# Side-chain chemistry at a minibinder interface with an antibiotic biosynthesis monooxygenase

The site on this antibiotic biosynthesis monooxygenase from *Oceanidesulfovibrio marinus* posed a mixed chemical problem. Greasy helical surfaces, charged side chains and exposed backbone all had to be matched by a binder of just 63 residues. Every structure and binding effect described here was predicted by computation, not measured.

Target sequence: MIVWHSLWQRRLVRAAHSHAKEHATRRPLMSNEPVIVLAMLKFKGPIPQSVLDYLPEVVAKTRAEEGCNSYVPHVPMDGEANQIYLHESWRSKEDLDIHLKTPHLQKLVEVAGPHLAADLDVTLWKSAL

Starting binder: MTREEQIEIIFRLMERLAEKGLSPEEILQAVRVTLKLYPGLGIDEEVVEDLARDVVREARRRQ

Predicted complex (target, then binder):
Amino acid sequence: MIVWHSLWQRRLVRAAHSHAKEHATRRPLMSNEPVIVLAMLKFKGPIPQSVLDYLPEVVAKTRAEEGCNSYVPHVPMDGEANQIYLHESWRSKEDLDIHLKTPHLQKLVEVAGPHLAADLDVTLWKSAL
Amino acid sequence: MTREEQIEIIFRLMERLAEKGLSPEEILQAVRVTLKLYPGLGIDEEVVEDLARDVVREARRRQ
Repeated sequence: MIVWHSLWQRRLVRAAHSHAKEHATRRPLMSNEPVIVLAMLKFKGPIPQSVLDYLPEVVAKTRAEEGCNSYVPHVPMDGEANQIYLHESWRSKEDLDIHLKTPHLQKLVEVAGPHLAADLDVTLWKSAL
Repeated sequence: MTREEQIEIIFRLMERLAEKGLSPEEILQAVRVTLKLYPGLGIDEEVVEDLARDVVREARRRQ
């Protein structure tokens, strides 16, 4: 059991490439700049009811985070609701990292993730100014 | 967040989903969301997919 888990974690560590190491040792240029997340969550079929049922809770908990400037899920104006577009703003990269550790985000990934199509799109953005 | 913390989150996600009886394909889809939130991590999705199959196999063996 313990040896099994340790072996799996080591495989992931060895697969991770070195670019992150150099970046991780420098103070981010964006430590006090907003970080924007644009996430297109495309589902294999209609948005699962379990996702729709959880959305109010994850939105409320996320918006309560000190570092959350905004957190807005959207659905298409027309047609089948098979996708959710999340537009998020975070006070800093550090505050986004705190969000990424929260139970409410991890639950969203567990509830929604298995139902996603392979062509989902999640990207991080900074101010161009 | 350190690389080690990111890897721990990914591995625990895979374990929890495997314990719930999800397939390697379903686990990979969930991990893809997480990988895109960690753009500097650089883990190949093929490695994640292979690992998901092994994590599922282990979970089913325990059940």

Each round mutated the binder and compared the variant with the baseline, the best design up to that point. Residues belong to the binder unless assigned to the target.

## Hydrophobic faces and the short strand

Round 1 tested Leu13→Asn + Gly42→Tyr. Leu13, in helix 1, lay against target Val109 and Glu110, while Gly42, in the strand, grazed target Ala15. The variant was predicted to perform far worse than the baseline. No reliable binding mode emerged, perhaps because a hydrophobic contact was removed or the aromatic ring did not fit.

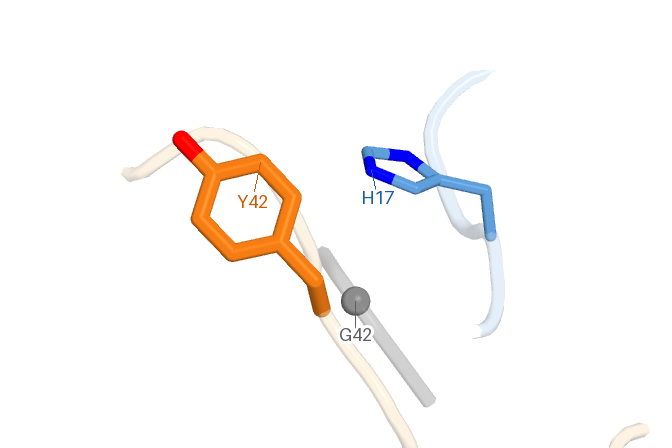
Gly42→Tyr near target His17, with the old side chain in gray, the new one in orange and target residues in blue. Only one of the repeated predictions is pictured each time, with dashes for its possible hydrogen bonds; the text follows the consensus of the predictions, so the two can differ.

Round 2 combined Leu17→Met + Leu22→Phe + Leu37→Ile. These leucines touched target Glu110, Pro114, and Leu100 and Val122, respectively. Together, the mutations reduced predicted binding. Met17 kept its contact and Phe22 added target Glu110, but Ile37 lost target Val122, suggesting that branching near the backbone shortened its reach.

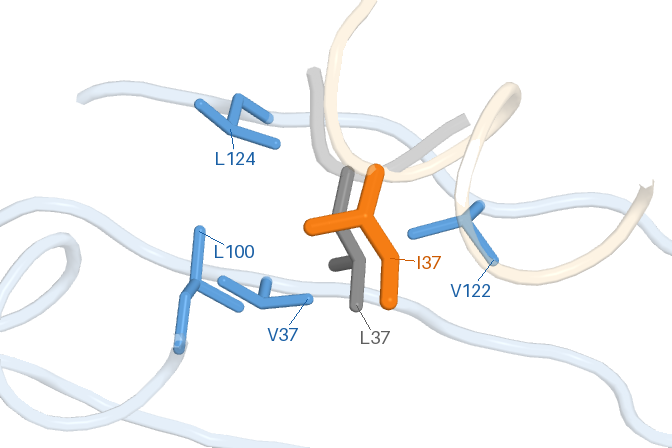
Leu37→Ile with target Val37, Leu100, Val122 and Leu124.

Round 3 introduced Leu41→Val + Arg62→Ile. The strand's Leu41 rested on target Ala16, and Arg62, in helix 3, brushed target Met1. With both mutations, binding would probably be severely compromised. The model could not place the binder confidently, leaving the cause unresolved.

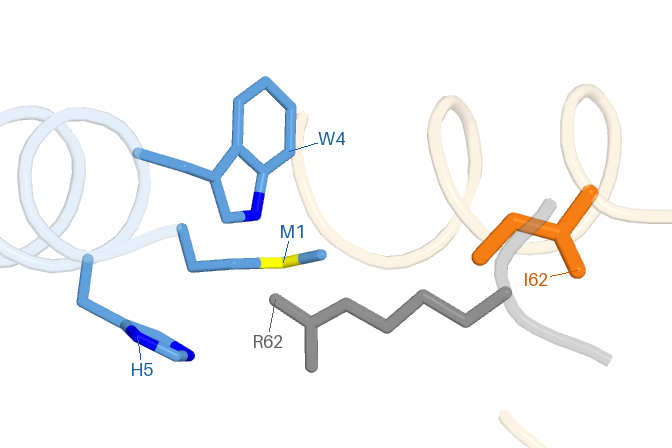
Arg62→Ile, overlaid on the baseline pose, with target Met1, Trp4 and His5.

## Charged side chains and the strand's isoleucine

Round 4 paired Arg16→Ser + Glu26→Asp. Arg16, in helix 1, formed a salt bridge with target Glu110, and Glu26, in helix 2, touched target Pro114. The binder bearing this pair underperformed the baseline by a wide predicted margin. Ser16 hydrogen-bonded to target Glu110, while Asp26 retained its contact and gained a salt bridge to target Lys44. These contacts did not readily explain so large a drop.

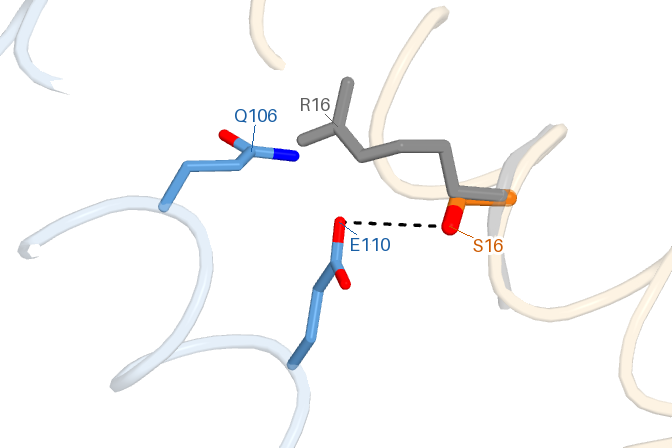
Arg16→Ser with target Gln106 and Glu110.

Round 5 tested Arg32→Lys + Ile43→Ser. Arg32, in helix 2, skimmed target Ala118 and Leu120, whereas Ile43 nestled against target Leu12 and Ala16. Against the target, the variant performed far worse in the prediction. Lys32 gained a hydrogen bond to the backbone of target Ala118, but Ser43 held no lasting contact, probably leaving a hydrophobic patch uncovered.

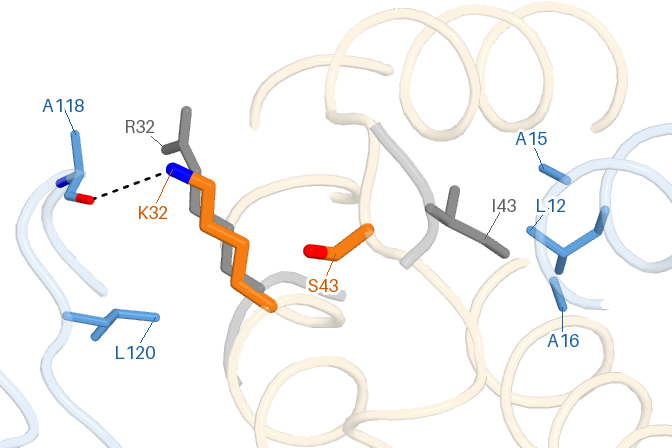
Ile43→Ser and Arg32→Lys with target Leu12, Ala15, Ala16, Ala118 and Leu120.

Round 6 revisited the residues facing target Glu110 and Pro114 with Arg16→Ile + Glu26→Asp. These mutations sharply reduced predicted binding. No dependable pose was found. Isoleucine cannot hydrogen-bond through its side chain, but Asp26, shared with round 4, was equally suspect.

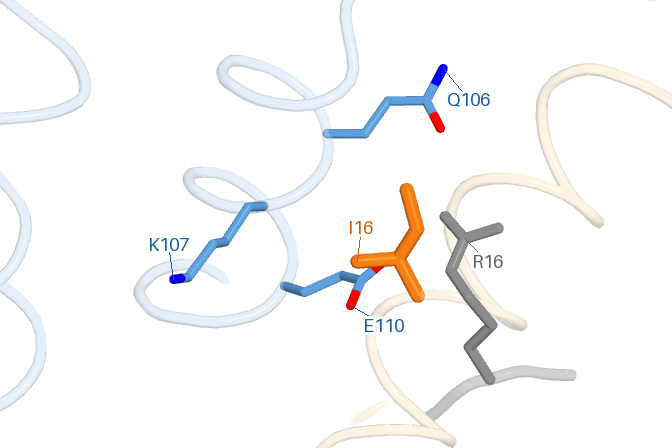
Arg16→Ile, overlaid on the baseline pose, with target Gln106, Lys107 and Glu110.

Round 7 combined Lys20→Met + Lys36→Arg + Ile43→Glu. Lys20 formed another salt bridge with target Glu110, Lys36 lay across target Leu120 and Val122, and Ile43 covered target Leu12 and Ala16. Binding would probably be badly compromised by this set. The pose was again uncertain. Removing an ion pair and putting a charge on a hydrophobic patch were both plausible causes.

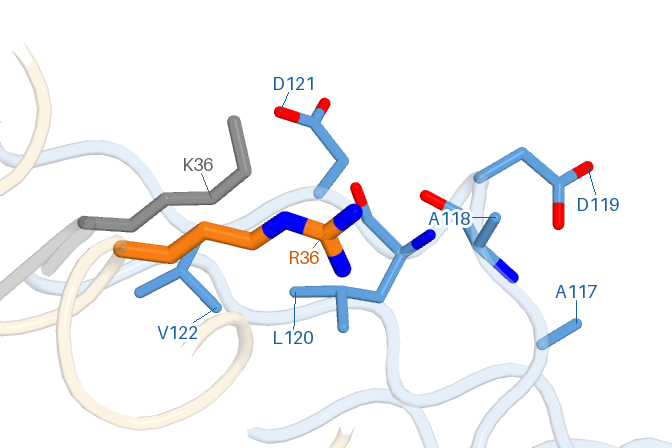
Lys36→Arg, overlaid on the baseline pose, with target Ala117 through Val122.

## The strand edge and helix 2

Round 8 introduced Arg3→Leu + Gln29→Arg + Gly42→Val. All three original residues made only glancing contacts: Arg3 around target Ala16, Gln29 around target Pro114, and Gly42 at target Ala15. The variant was predicted to outperform the baseline and replaced it. Val42 packed against target His17 and His19 and formed a backbone hydrogen bond with the former, consistent with valine's preference for strands. Arg29 hydrogen-bonded to the backbone of target Pro114 despite the like charge of target Lys44 nearby, while Leu3 remained peripheral. No mutation could be credited alone.

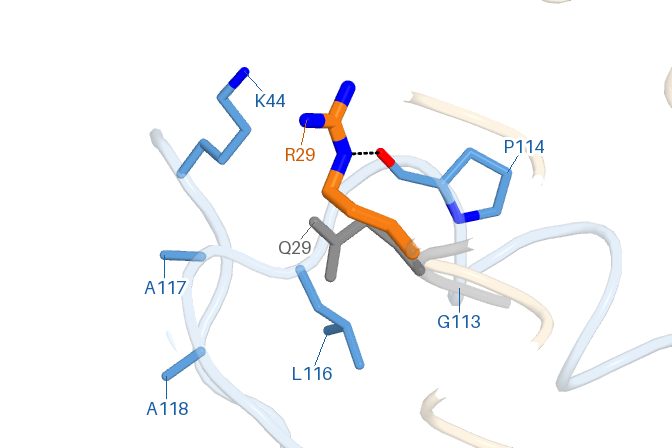
Gln29→Arg with target Lys44, Gly113, Pro114, Leu116, Ala117 and Ala118.

Round 9 tested Glu15→Asp + Ile43→Val. Glu15, in helix 1, grazed target Trp4 and His5, and Ile43 now touched target Leu12, Ala15 and Ala16. Predicted performance was on par with the baseline, which was retained. Asp15 stayed marginal, and Val43 kept only target Ala16. Compared with serine and glutamate, this suggested that hydrophobicity mattered more here than exact size.

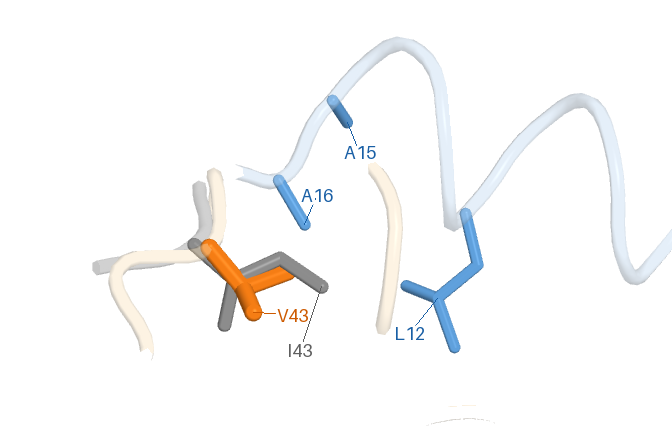
Ile43→Val with target Leu12, Ala15 and Ala16.

Round 10 paired Arg29→Gln + Lys36→His. Arg29 engaged target Pro114, and Lys36 lay on target Asp119 and Leu120. The pair greatly reduced modelled binding. Gln29 moved to target Leu116 and Ala117, His36 traded target Asp119 for Val122, and Leu37 lost target Leu120. Helix 2 may have favored long, positively charged side chains at one or both positions.

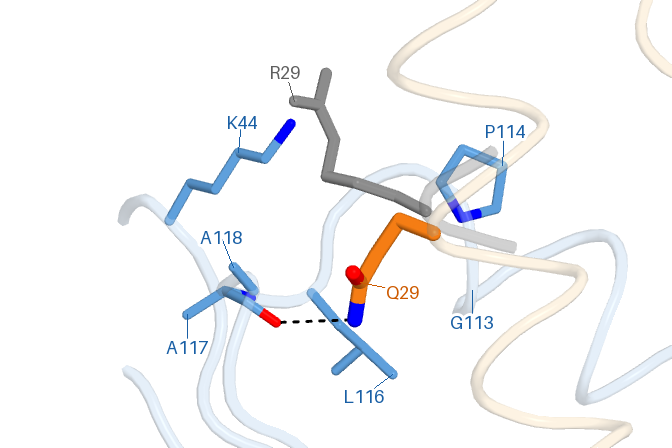
Arg29→Gln with target Lys44, Gly113, Pro114, Leu116, Ala117 and Ala118.

## The target's N-terminal helix and flanking contacts

Round 11 tested Glu8→His + Glu15→Asp in helix 1. Glu8 hydrogen-bonded to target Gln9, and Glu15 only skirted target Trp4 and His5. Binding would probably be essentially untouched, so the baseline stood. His8 preserved the hydrogen bond and Asp15 made no steady contact, implying that position 8 did not require a negative charge.

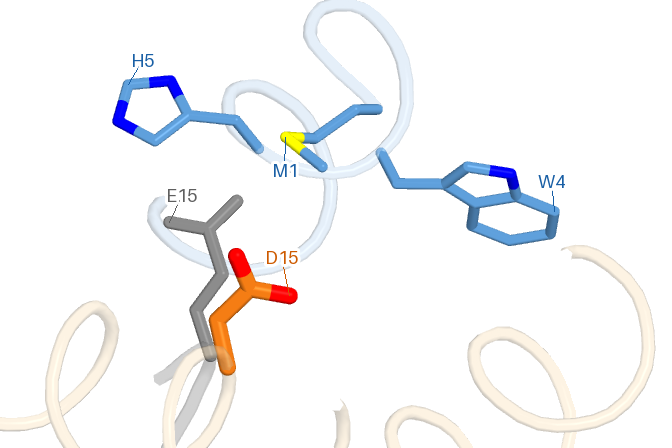
Glu15→Asp with target Met1, Trp4 and His5.

Round 12 combined Glu8→Thr + Leu17→Tyr, replacing the partner of target Gln9 and a leucine resting on target Glu110 and Pro114. This binder fell far below the baseline in the prediction. Thr8 lost contact, Tyr17 hydrogen-bonded to the backbone of target Val109, and the pose shifted, breaking Lys20's salt bridge. The bulky ring may have displaced the binder.

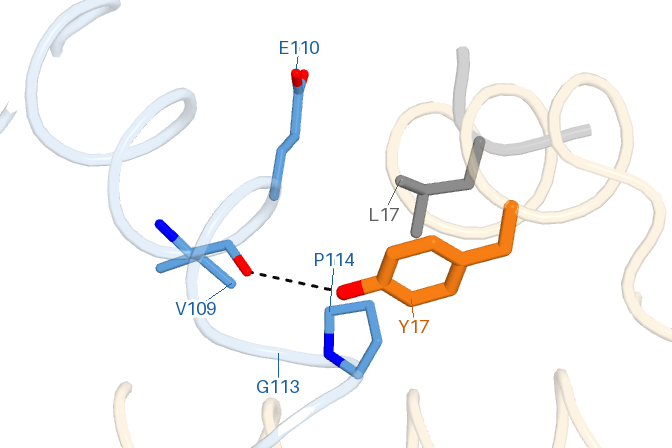
Leu17→Tyr with target Val109, Glu110, Gly113 and Pro114.

Round 13 introduced Arg16→Asn + Asp54→Trp. Arg16 paired with target Glu110, while Asp54, in helix 3, touched target Trp8 and paired with target Arg11. The variant was computed to perform on par with the baseline and was not kept. Asn16 still packed against and hydrogen-bonded to target Glu110, and Trp54 lay against target Trp4 and Trp8. Neither salt bridge appeared indispensable, although aromatic packing may have offset their loss.

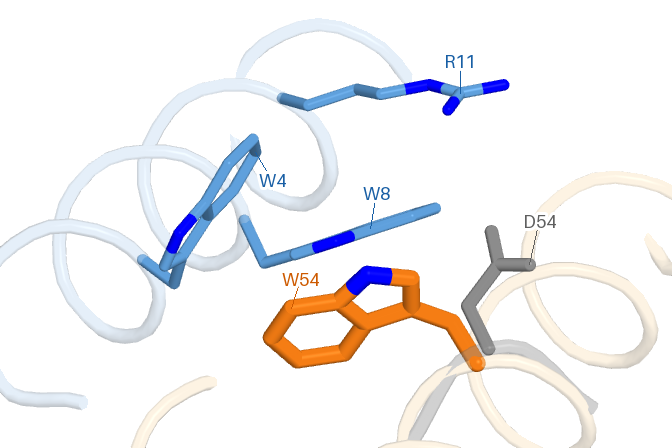
Asp54→Trp with target Trp4, Trp8 and Arg11.

Round 14 tested Lys36→Asn + Gly40→Asn + Arg62→Leu. Lys36 touched target Asp119 and Leu120, the loop residue Gly40 made a backbone hydrogen bond with target His19, and Arg62 brushed target Trp4. The set reduced predicted binding. Asn40 preserved its bond, Leu62 had no lasting contact, and Asn36 packed on and hydrogen-bonded to target Leu120. Losing the lysine beside target Asp119 was one possible cause.

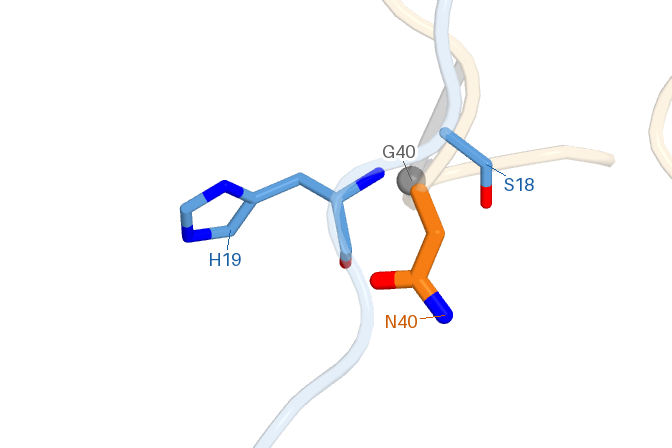
Gly40→Asn with target Ser18 and His19.

Round 15 paired Phe11→Ile + Leu51→Thr. Phe11, in helix 1, contacted target His5 and Trp8, and Leu51, in helix 3, contacted target Trp8 and Leu12. Binding would probably be improved, and the variant became the baseline. Ile11 additionally reached target Gln9 and Leu12, while Thr51 kept its packing and hydrogen-bonded to target Arg11. The smaller side chains may have let the target's helix sit closer.

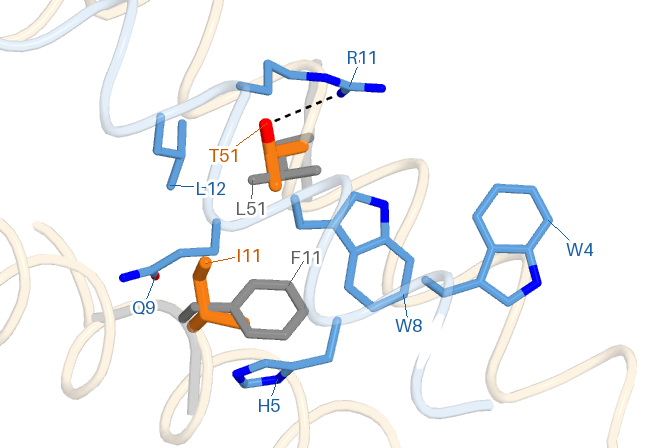
Phe11→Ile and Leu51→Thr with target Trp4, His5, Trp8, Gln9, Arg11 and Leu12.

## Around target Pro114, Glu110 and Arg11

Round 16 combined Glu4→Asp + Arg29→Gly. Glu4 shared a backbone-mediated hydrogen bond with target Gln9, and Arg29 lay against target Lys44 and Pro114. The binder bearing both was predicted to underperform the baseline. Asp4 kept the bond, but Gly29 merely grazed target Gly113. As in round 10, losing arginine's reach was a plausible cost, and glycine may also have loosened the helix.

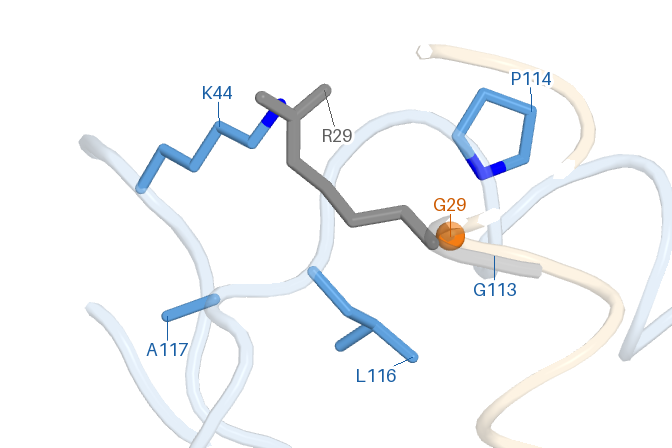
Arg29→Gly with target Lys44, Gly113, Pro114, Leu116 and Ala117.

Round 17 tested Met14→Ile + Leu22→Tyr. Met14, in helix 1, had no persistent target contact, and Leu22, in the following loop, touched target Pro114. The variant performed better in the prediction and was carried forward. Ile14 only brushed target Leu12, but Tyr22 packed against target Pro114 and His115 and hydrogen-bonded to the histidine. Glu26 also gained a salt bridge with target Lys44. Tyrosine's hydroxyl, absent from the phenylalanine of round 2, may have helped, although neither substitution was tested alone.

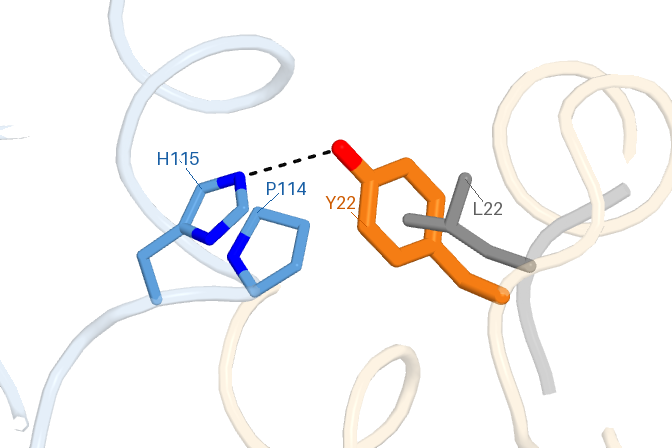
Leu22→Tyr with target Pro114 and His115.

Round 18 introduced Ile14→Thr + Arg16→Ser + Thr51→Glu. Ile14 grazed target Leu12, Arg16 paired with target Glu110, and Thr51 touched target Trp8, Arg11 and Leu12. These mutations lowered predicted binding. Thr14 met target Trp8, Ser16 kept only a hydrogen bond, and Glu51 gained a salt bridge to target Arg11 but left target Leu12. The new ion pair apparently did not make up for the packing and polar changes elsewhere.

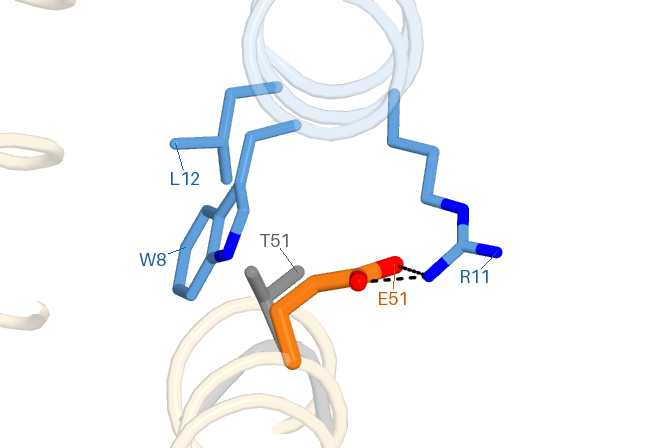
Thr51→Glu with target Trp8, Arg11 and Leu12.

Round 19 paired Lys20→Arg + Arg32→Gln. Lys20 formed a salt bridge with target Glu110, and Arg32 skimmed target Asp119. Binding would probably be heavily compromised. Arg20 kept the bridge and Gln32 stayed peripheral, so the direct contacts explained little. Elsewhere, Tyr22 lost its packing on target His115, Glu26 its salt bridge, and Leu37 its contact with target Leu120.

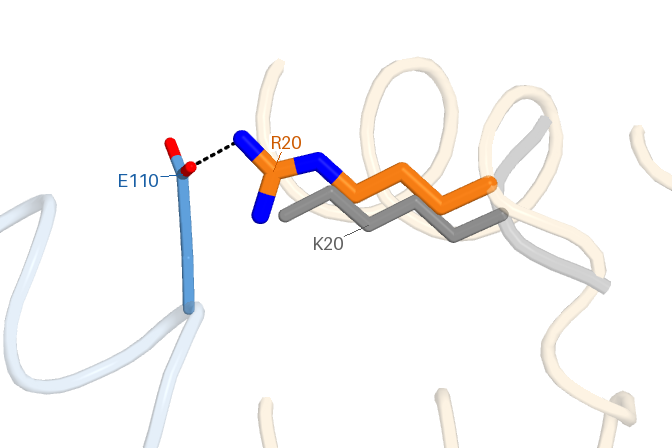
Lys20→Arg with target Glu110.

## What the predictions favored at this site

The best design came from round 17 and was predicted to bind far better than the start, with a confidently modelled interface. It carried Arg3→Leu + Phe11→Ile + Met14→Ile + Leu22→Tyr + Gln29→Arg + Gly42→Val + Leu51→Thr.

Final binder: MTLEEQIEIIIRLIERLAEKGYSPEEILRAVRVTLKLYPGLVIDEEVVEDTARDVVREARRRQ

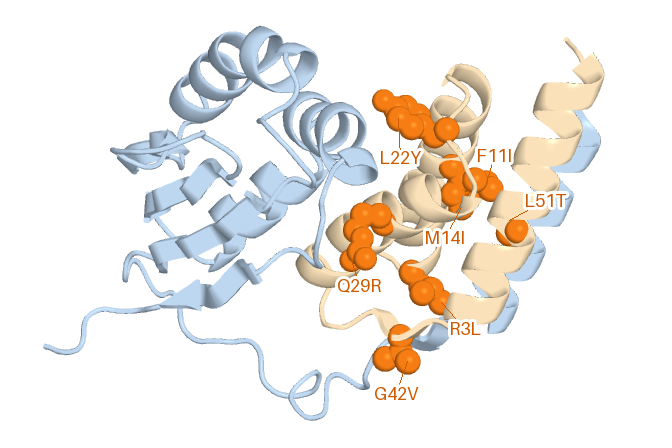
The final complex, with the target in pale blue, the binder in pale orange and side chains differing from the start as orange spheres.

Because mutations always came in groups, these preferences remained inferences. Against the target's Trp8 and Leu12, the predictions favored compact, branched side chains: Ile11, and Thr51 with its hydroxyl toward target Arg11. Along target Ala15 to His19, they favored backbone hydrogen bonds supported by Val42 and a hydrophobic residue at 43.

Around target Glu110, they favored Leu13, Leu17, Lys20, and arginine or possibly asparagine at 16. Tyr22 suited target Pro114 and His115, and Glu26 suited target Lys44. Lys36 and Leu37 covered the region around target Leu120. Arg29 was also favored, although it held no steady contact in the final model.

The predictions argued against polar or charged residues at 43, tyrosine at 17 or 42, aspartate at 26, and replacing Lys20, Arg32 or Lys36, even conservatively. An extra hydrogen bond or salt bridge did not by itself signal better predicted binding.